Reading a Nanobody Interface: Swaps against a Tautomerase Enzyme

The target is a tautomerase enzyme from Nocardia otitidiscaviarum.

Target sequence, numbered from its first residue: MGHPGSQYYNPDLRPDEIDTLLRTNYLLVQASRAALGLISSEIVGMAVEPRPGAIVIHVAATRETPALAEDLDDIVSDLHASLSGGPEQNSVIITRVHRGWPDATWHSGSYAPFYIAKPDDD

Starting nanobody, numbered straight along the chain rather than by an antibody scheme: EVQLQESGGGLVQAGGSLRLSCAASGRILSNGMLGWFRQAPGKEREFVAEILWSADLPYYADSVKGRFTISRDNAKNTVYLQMNSLKPEDTAVYYCAAINGYRGEYQYWGQGTQVTVSS

The predicted pose of the binder on its target:
Amino acid sequence: MGHPGSQYYNPDLRPDEIDTLLRTNYLLVQASRAALGLISSEIVGMAVEPRPGAIVIHVAATRETPALAEDLDDIVSDLHASLSGGPEQNSVIITRVHRGWPDATWHSGSYAPFYIAKPDDD
Amino acid sequence: EVQLQESGGGLVQAGGSLRLSCAASGRILSNGMLGWFRQAPGKEREFVAEILWSADLPYYADSVKGRFTISRDNAKNTVYLQMNSLKPEDTAVYYCAAINGYRGEYQYWGQGTQVTVSS
């Protein structure tokens, strides 16, 4: 059984950079799947920020509503379930809601975005 | 509503240590976070460290890793910042801050405590 993704590594990456990339890509897939069907129109961005022992799910939202809170609880529950039996099964999942649209820090920091809404034309 | 009060600032020589305390009053949810920020004169406020209220799960700015330790005492509703190997560059007003609930930005701030590190 070959190691998935070995042919996709940038050959200039150091081993610690590869480990970070592998963890981030794993969490991106799991978080994206957990959010399926739960991204309401108020959500305009979502990102994963891996931390030691924790996974931060960043949500950019134009409004903060009780329905949004329920959707985030559901996303966290689905993510917990998908992580069960894997390398992140004991990681703490933290949610953070940011009012407004994603800004430049979503692309230049430790965030790994997996959803950004297309702005309306009007 | 959460109110925060810092203490423990002062004057210390380079290489020395200080321990800051932040007493929180009011209701803090289990998904909340307490943190420390600092602001030197003429500079923007910068992140130092934070800790998840319900767990011993700290996170640090690169500039303080290995020198500063954040910890909590949930029974006393208090967060601490142990600052070791202090440098003159650590001179700033240190602010305690909190996120209560799902917010991504810190909502509650203390008044600040001055830390001055002399060479």
């Amino acid at each position: 059984m070959g190691h998935p993704g070995s042919q996709y590594y940038n050959p200039d990456l150091r081993p610690d950079e590869i480990d970070t990339l592998l963890r981030t890509n794993y969490l991106l897939v799991q978080a994206s799947r957990a959010a399926l069907g739960l991204i309401s129109s108020e959500i305009v961005g979502m990102a994963v920020e891996p931390r030691p022992g924790a996974i931060v799910i960043h949500v950019a939202a134009t409004r903060e509503t009780p329905a949004l809170a329920e959707d985030l609880d559901d996303i966290v529950s689905d993510l917990h379930a998908s992580l069960s039996g894997g390398p992140e099964q004991n990681s703490v999942i933290i949610t953070r809601v940011h009012r407004g649209w994603p800004d430049a820090t979503w692309h230049s920091g430790s965030y790994a975005p997996f959803y950004i809404a297309k702005p309306d034309d009007d | 509503e959460v109110q925060l009060q810092e203490s423990g600032g002062g004057l210390v020589q380079a290489g020395g240590s200080l321990r800051l305390s932040c007493a929180a009053s009011g209701r803090i949810l289990s998904n909340g976070m307490l943190g420390w920020f600092r602001q030197a004169p003429g500079k923007e406020r910068e992140f130092v460290a934070e800790i998840l209220w319900s767990a011993d799960l700290p996170y640090y700015a690169d500039s303080v890793k290995g020198r500063f330790t954040i910890s909590r005492d949930n029974a006393k509703n208090t967060v601490y910042l142990q600052m070791n190997s202090l440098k003159p560059e650590d001179t700033a007003v240190y602010y305690c801050a909190a996120i209560n609930g799902y917010r991504g930005e810190y909502q509650y701030w203390g008044q600040g405590t001055q830390v001055t590190v002399s060479s």

Every structure and every outcome below was computed by a model that judges predicted interfaces; nothing was measured.

The first round tried two swaps together on the starting design, which served as the first baseline: L52A in CDR2 and R103G in CDR3. The modelled interface deteriorated sharply, so the baseline stayed as it was. In the baseline, the binder's Leu52 packed against the target's Ile94, and the binder's Arg103 lay on the target's Glu64 and formed a salt bridge with it. The model could not place the variant confidently, so its new contacts are unknown. Alanine offers much less nonpolar surface to Ile94, which may have contributed, but the round cannot separate the two swaps.

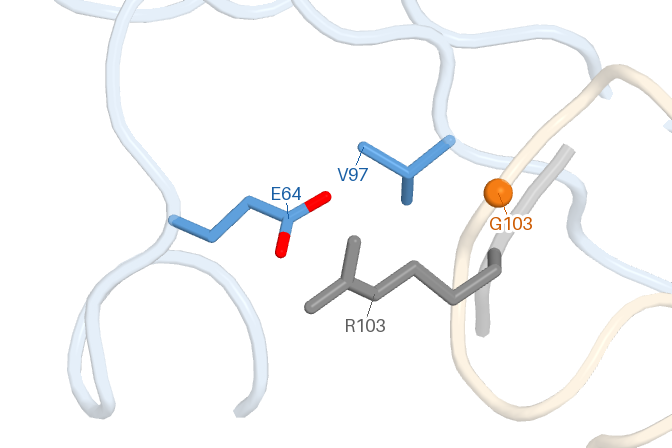
Close-up of R103G near the target's Glu64 and Val97, with the old side chain in gray, the new one in orange and the target's residues in blue. Dashes in these pictures mark polar contacts in a single prediction; some don't hold up in repeat predictions, and the text doesn't count them.

The second round combined N31F in CDR1 with L52F in CDR2. Again the modelled interface became much worse, and the baseline was kept. Asn31 had used its backbone to hydrogen-bond the target's Arg96, while Leu52 covered Ile94. No reliable placement emerged for either phenylalanine. Both swaps add bulk, which this tight region may not have accommodated, though neither can be blamed alone.

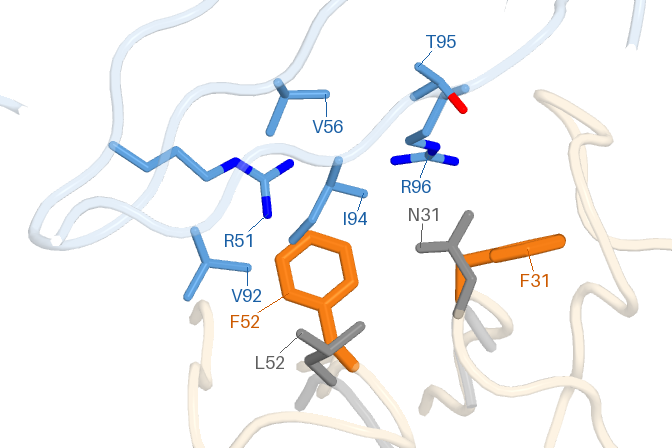
Close-up of N31F and L52F near the target's Arg51, Val56, Val92, Ile94, Thr95 and Arg96.

In the third round a single CDR2 residue changed: Y59R. The modelled interface deteriorated plainly, and the swap was not carried forward. The binder's Tyr59 had rested against the target's Arg51. With arginine there, the model gave no trustworthy position for the side chain. A likely reason is charge: two arginines repel each other, whereas tyrosine's ring can lie comfortably against a positive group.

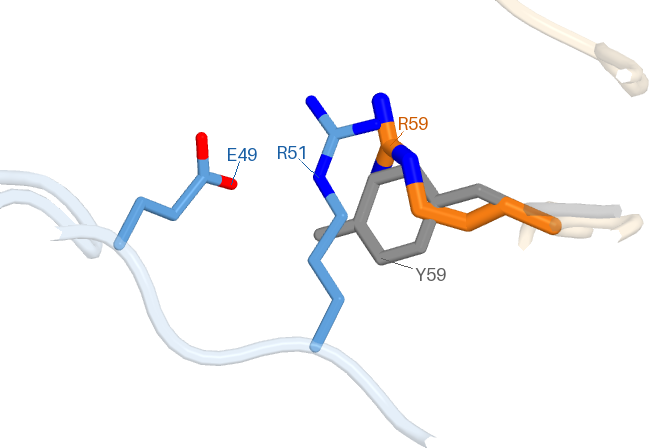
Close-up of Y59R near the target's Glu49 and Arg51.

Round four paired two CDR2 swaps, E50S and L52R. The result was a large deterioration in the modelled interface, leaving the baseline unchanged. Glu50 had formed a salt bridge with the target's Arg51, and Leu52 had packed on Ile94. The variant's pose was too uncertain to read contacts from. Serine carries no charge and so cannot replace that salt bridge, while L52R brings a positive charge towards a surface that already holds arginines. Either could have done the damage.

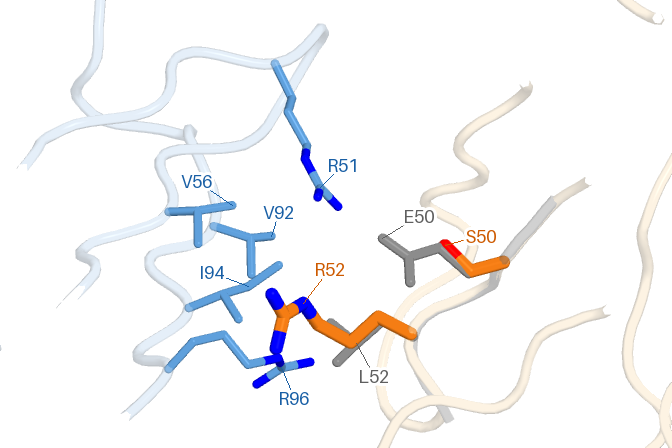
Close-up of E50S and L52R, with the variant laid onto the earlier design's pose, near the target's Arg51, Val56, Val92, Ile94 and Arg96.

L52F returned in the fifth round, this time with G104R in CDR3. The modelled interface was far worse than the baseline's, and both swaps were dropped. Gly104 had paired with the target's Val97, backbone to backbone. The model did not settle on a dependable arrangement for the variant. A long, charged arginine may be hard to fit where glycine had no side chain at all, but L52F was present too, so the cause stays open.

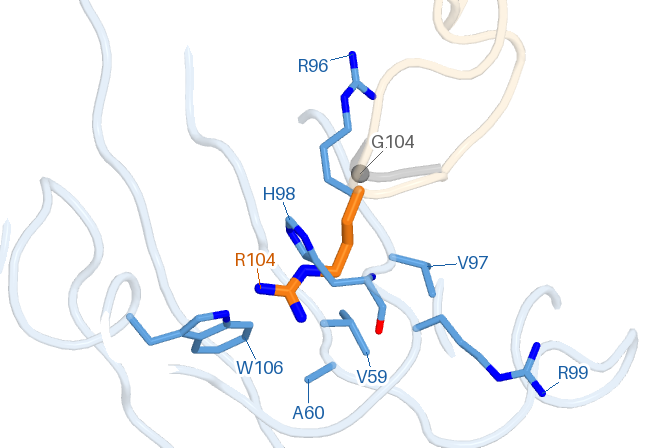
Close-up of G104R, with the variant laid onto the earlier design's pose, near the target's Val59, Ala60, Arg96, Val97, His98, Arg99 and Trp106.

The sixth round changed two neighbours in CDR3: Y102D and R103S. The modelled interface improved greatly, and this design became the new baseline. Before, Tyr102 had hydrogen-bonded the target's Asp73, packed on Thr95 and paired with Val97 through its backbone; Arg103 had held Glu64. Asp102 kept only the backbone pairing with Val97, and Ser103 made just slight contact with Arg96 and Val97. Gly101 gained a backbone hydrogen bond to Arg96. That gain is small beside what was lost, so the contacts do not fully explain the improvement, nor do they show which swap mattered more.

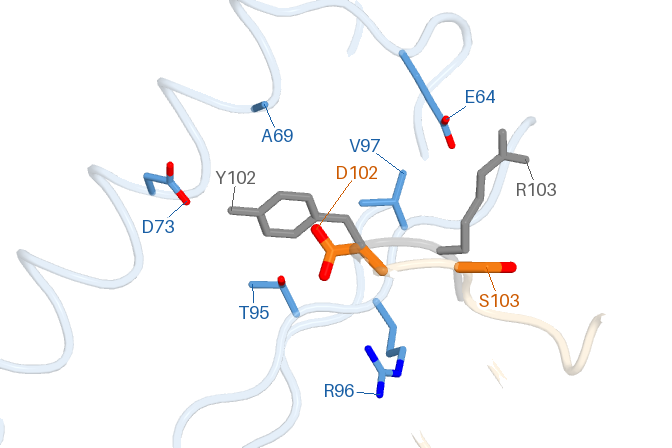
Close-up of Y102D and R103S near the target's Glu64, Ala69, Asp73, Thr95, Arg96 and Val97.

Round seven went back to position 59 with one swap, Y59L. Here the modelled interface suffered a large deterioration, and Tyr59 stayed in the baseline. It had been packing on the target's Arg51, and the model found no convincing position for its replacement. Leucine is nonpolar but has neither an aromatic ring nor a hydroxyl group, which suggests that grease alone does not suit this arginine.

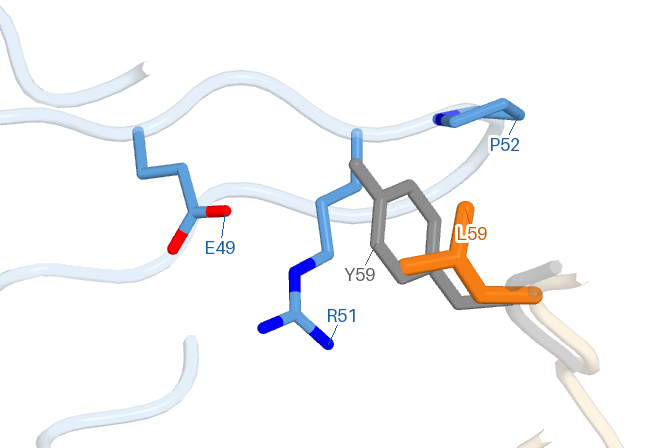
Close-up of Y59L near the target's Glu49, Arg51 and Pro52.

In the eighth round, L52Y in CDR2 was tried with G104A in CDR3. The modelled interface improved plainly, and the pair was carried into the baseline. Where Leu52 had touched only Ile94, Tyr52 packed on both Val92 and Ile94. Ala104 kept the backbone pairing with Val97 and added packing on Arg96 and His98. The binder's Met33, in CDR1, also packed on Arg96. Broader contact from slightly larger side chains is a reasonable explanation, but the two swaps were never tested apart.

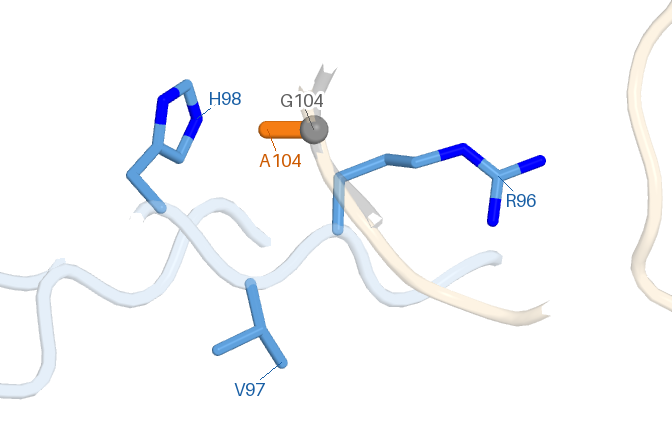
Close-up of G104A near the target's Arg96, Val97 and His98.

The ninth round joined Y59D in CDR2 to D102N in CDR3. The modelled interface deteriorated sharply, so neither swap was kept. This time the contacts could be read, and the binder had shifted. Asp59 scarcely met Arg51, which Tyr59 had covered. Asn102 gave up the backbone pairing with Val97 and instead hydrogen-bonded the backbone of Ala69 and also Thr95, packing on Ala69 and Leu72. Glu50 moved its salt bridge from Arg51 to Arg96, and Asn31 lost its hydrogen bond to Arg96. An opposite charge at 59 was evidently not enough to hold Arg51 in this pose, perhaps because aspartate is too short.

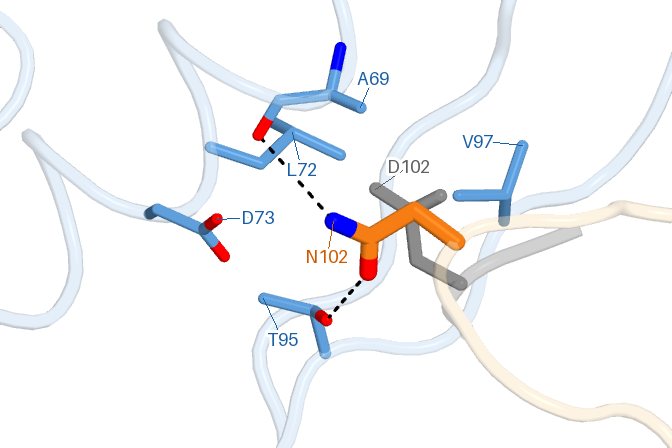
Close-up of D102N, with the old binder laid onto the new pose, near the target's Ala69, Leu72, Asp73, Thr95 and Val97.

Round ten tested Y59D again, now beside G101E in CDR3. The modelled interface was much worse, and the baseline held. Tyr59 had packed on Arg51, and Gly101 had given Arg96 a backbone hydrogen bond. The variant had no pose firm enough to interpret. Both new residues are acidic and face a target surface with arginines, yet the added negative charge brought no predicted benefit. Losing tyrosine's ring may be part of the reason.

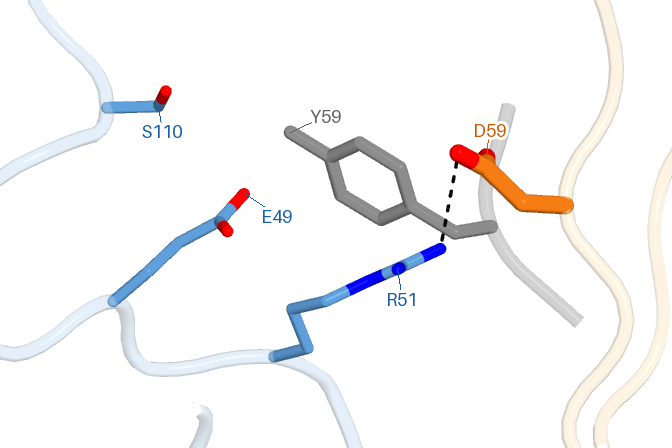
Close-up of Y59D near the target's Glu49, Arg51 and Ser110.

For round eleven, two adjacent CDR3 residues both became tryptophan: G101W and D102W. A large deterioration of the modelled interface followed, and the baseline did not change. Gly101 and Asp102 had been using their backbones to bond with Arg96 and Val97. The model could not say with confidence where the tryptophans would go. Two large rings side by side may have crowded a strand of the loop that works through its backbone.

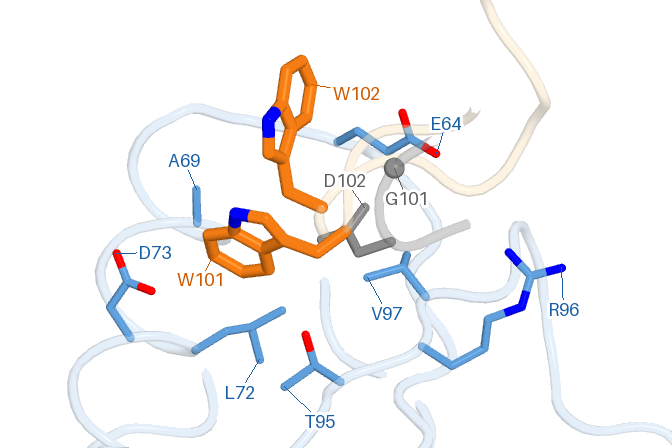
Close-up of G101W and D102W near the target's Glu64, Ala69, Leu72, Asp73, Thr95, Arg96 and Val97.

The twelfth round kept the character of both CDR2 residues but altered their size: E50D and Y52W. The modelled interface deteriorated sharply, and both swaps were set aside. Glu50 had bridged to Arg51, and Tyr52 had covered Val92 and Ile94. No confident placement was available for the variant. Aspartate has the same charge as glutamate but a shorter reach, while tryptophan is bulkier than tyrosine; either mismatch in size could account for the loss.

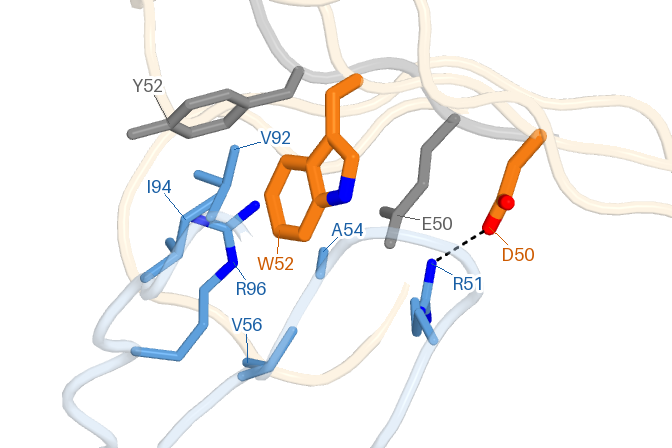
Close-up of E50D and Y52W near the target's Arg51, Ala54, Val56, Val92, Ile94 and Arg96.

Round thirteen brought Y59H in CDR2 together with A104L in CDR3. Compared with the baseline, the modelled interface was far worse, and the pair was rejected. Tyr59 had lain on Arg51, and Ala104 had packed on Arg96 and His98 while pairing with Val97. The variant's contacts could not be assigned reliably. Leucine's extra bulk at 104 may have been too much for a spot where alanine fitted, though histidine at 59 may equally be responsible.

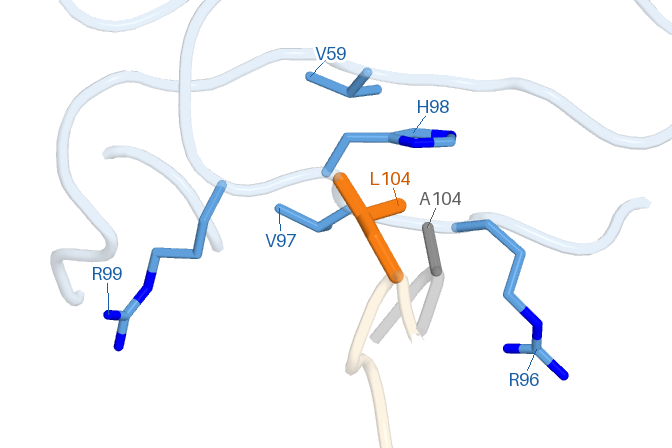
Close-up of A104L, with the variant laid onto the earlier design's pose, near the target's Val59, Arg96, Val97, His98 and Arg99.

In round fourteen, one CDR2 swap was made alone: L57V. The modelled interface improved plainly, and Val57 joined the baseline. Like Leu57 before it, Val57 packed on the target's Gly53, Ala54 and Val92. The new contact came from the binder's Ala55, which now packed on Val92. Valine is nonpolar but smaller than leucine, so it may have let this part of the loop settle more closely.

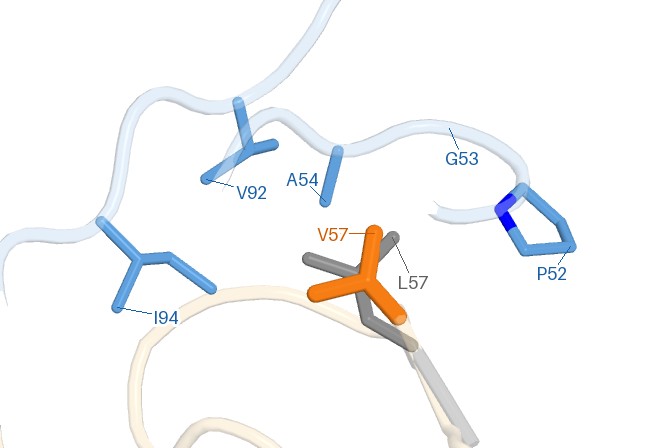
Close-up of L57V near the target's Pro52, Gly53, Ala54, Val92 and Ile94.

The fifteenth round tried Y52N in CDR2 and D102N in CDR3. The modelled interface deteriorated plainly, and the baseline was retained. Tyr52 had packed on Val92 and Ile94; Asn52 only grazed Ile94. Asn102 kept the backbone pairing with Val97 and gained a hydrogen bond to Thr95, but Asn31 lost its bond to Arg96 and Val57 no longer packed on Ala54. A small polar side chain is a poor match for Val92 and Ile94, which probably contributed.

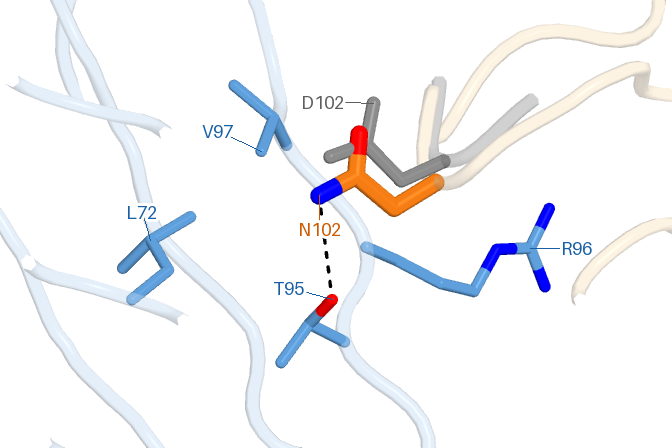
Close-up of D102N near the target's Leu72, Thr95, Arg96 and Val97.

Round sixteen combined Y59S in CDR2 with D102L in CDR3. The modelled interface became much worse, and neither swap was adopted. Tyr59 had packed on Arg51, and Asp102 had paired with Val97 through its backbone. The prediction was too unsure to show what replaced those contacts. Serine is too small to cover Arg51 as tyrosine did, a plausible factor, but the effect of D102L cannot be separated from it.

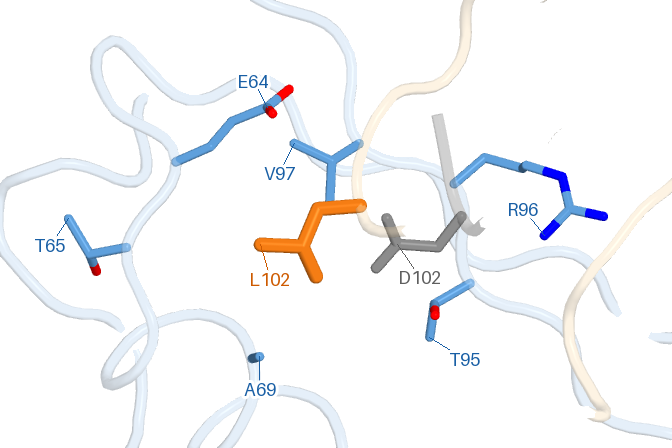
Close-up of D102L near the target's Glu64, Thr65, Ala69, Thr95, Arg96 and Val97.

The best design was therefore the baseline set in round fourteen, carrying L52Y, L57V, Y102D, R103S and G104A. Its modelled interface was greatly improved over the starting design's.

Final sequence: EVQLQESGGGLVQAGGSLRLSCAASGRILSNGMLGWFRQAPGKEREFVAEIYWSADVPYYADSVKGRFTISRDNAKNTVYLQMNSLKPEDTAVYYCAAINGDSAEYQYWGQGTQVTVSS

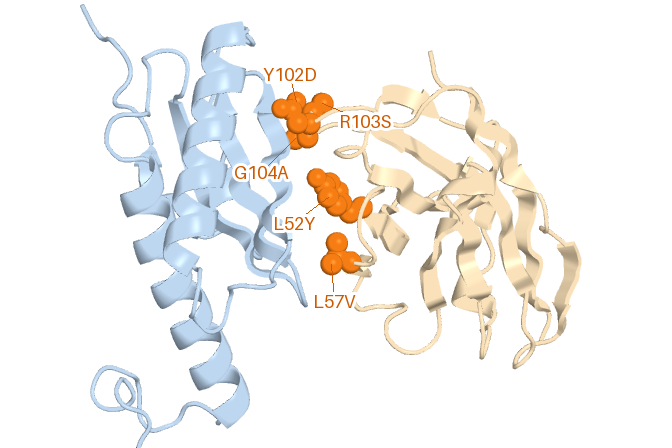
The whole final complex, with the target in pale blue, the binder in pale orange and the side chains that differ from the start as orange spheres.

What does this target want from a binder? The predictions favor a nanobody that covers a nonpolar patch, answers the arginines beside it and runs its CDR3 backbone along the target's Arg96 and Val97.

At position 59, keep tyrosine against the target's Arg51. Arginine and leucine each failed there alone; aspartate, histidine and serine failed only in company, so the case against them is weaker. At position 50, glutamate is favored for its salt bridge with Arg51, although serine and aspartate were tested only alongside other swaps.

At position 52, tyrosine suits Val92 and Ile94 best among the designs tried. Alanine, phenylalanine, arginine, tryptophan and asparagine all appeared in losing pairs, so none is ruled out by itself. At position 57, a compact nonpolar residue is favored: valine beat leucine in a direct test.

In CDR3, protect the backbone bonds of residues 101, 102 and 104. Glycine at 101 and a small alanine at 104 are the safer choices, and bulky replacements are best avoided, with the caution that all were tested in pairs. Aspartate at 102 and serine at 103 arrived together in a large predicted gain that the contacts only partly explain, so they are best kept together until each is tested alone.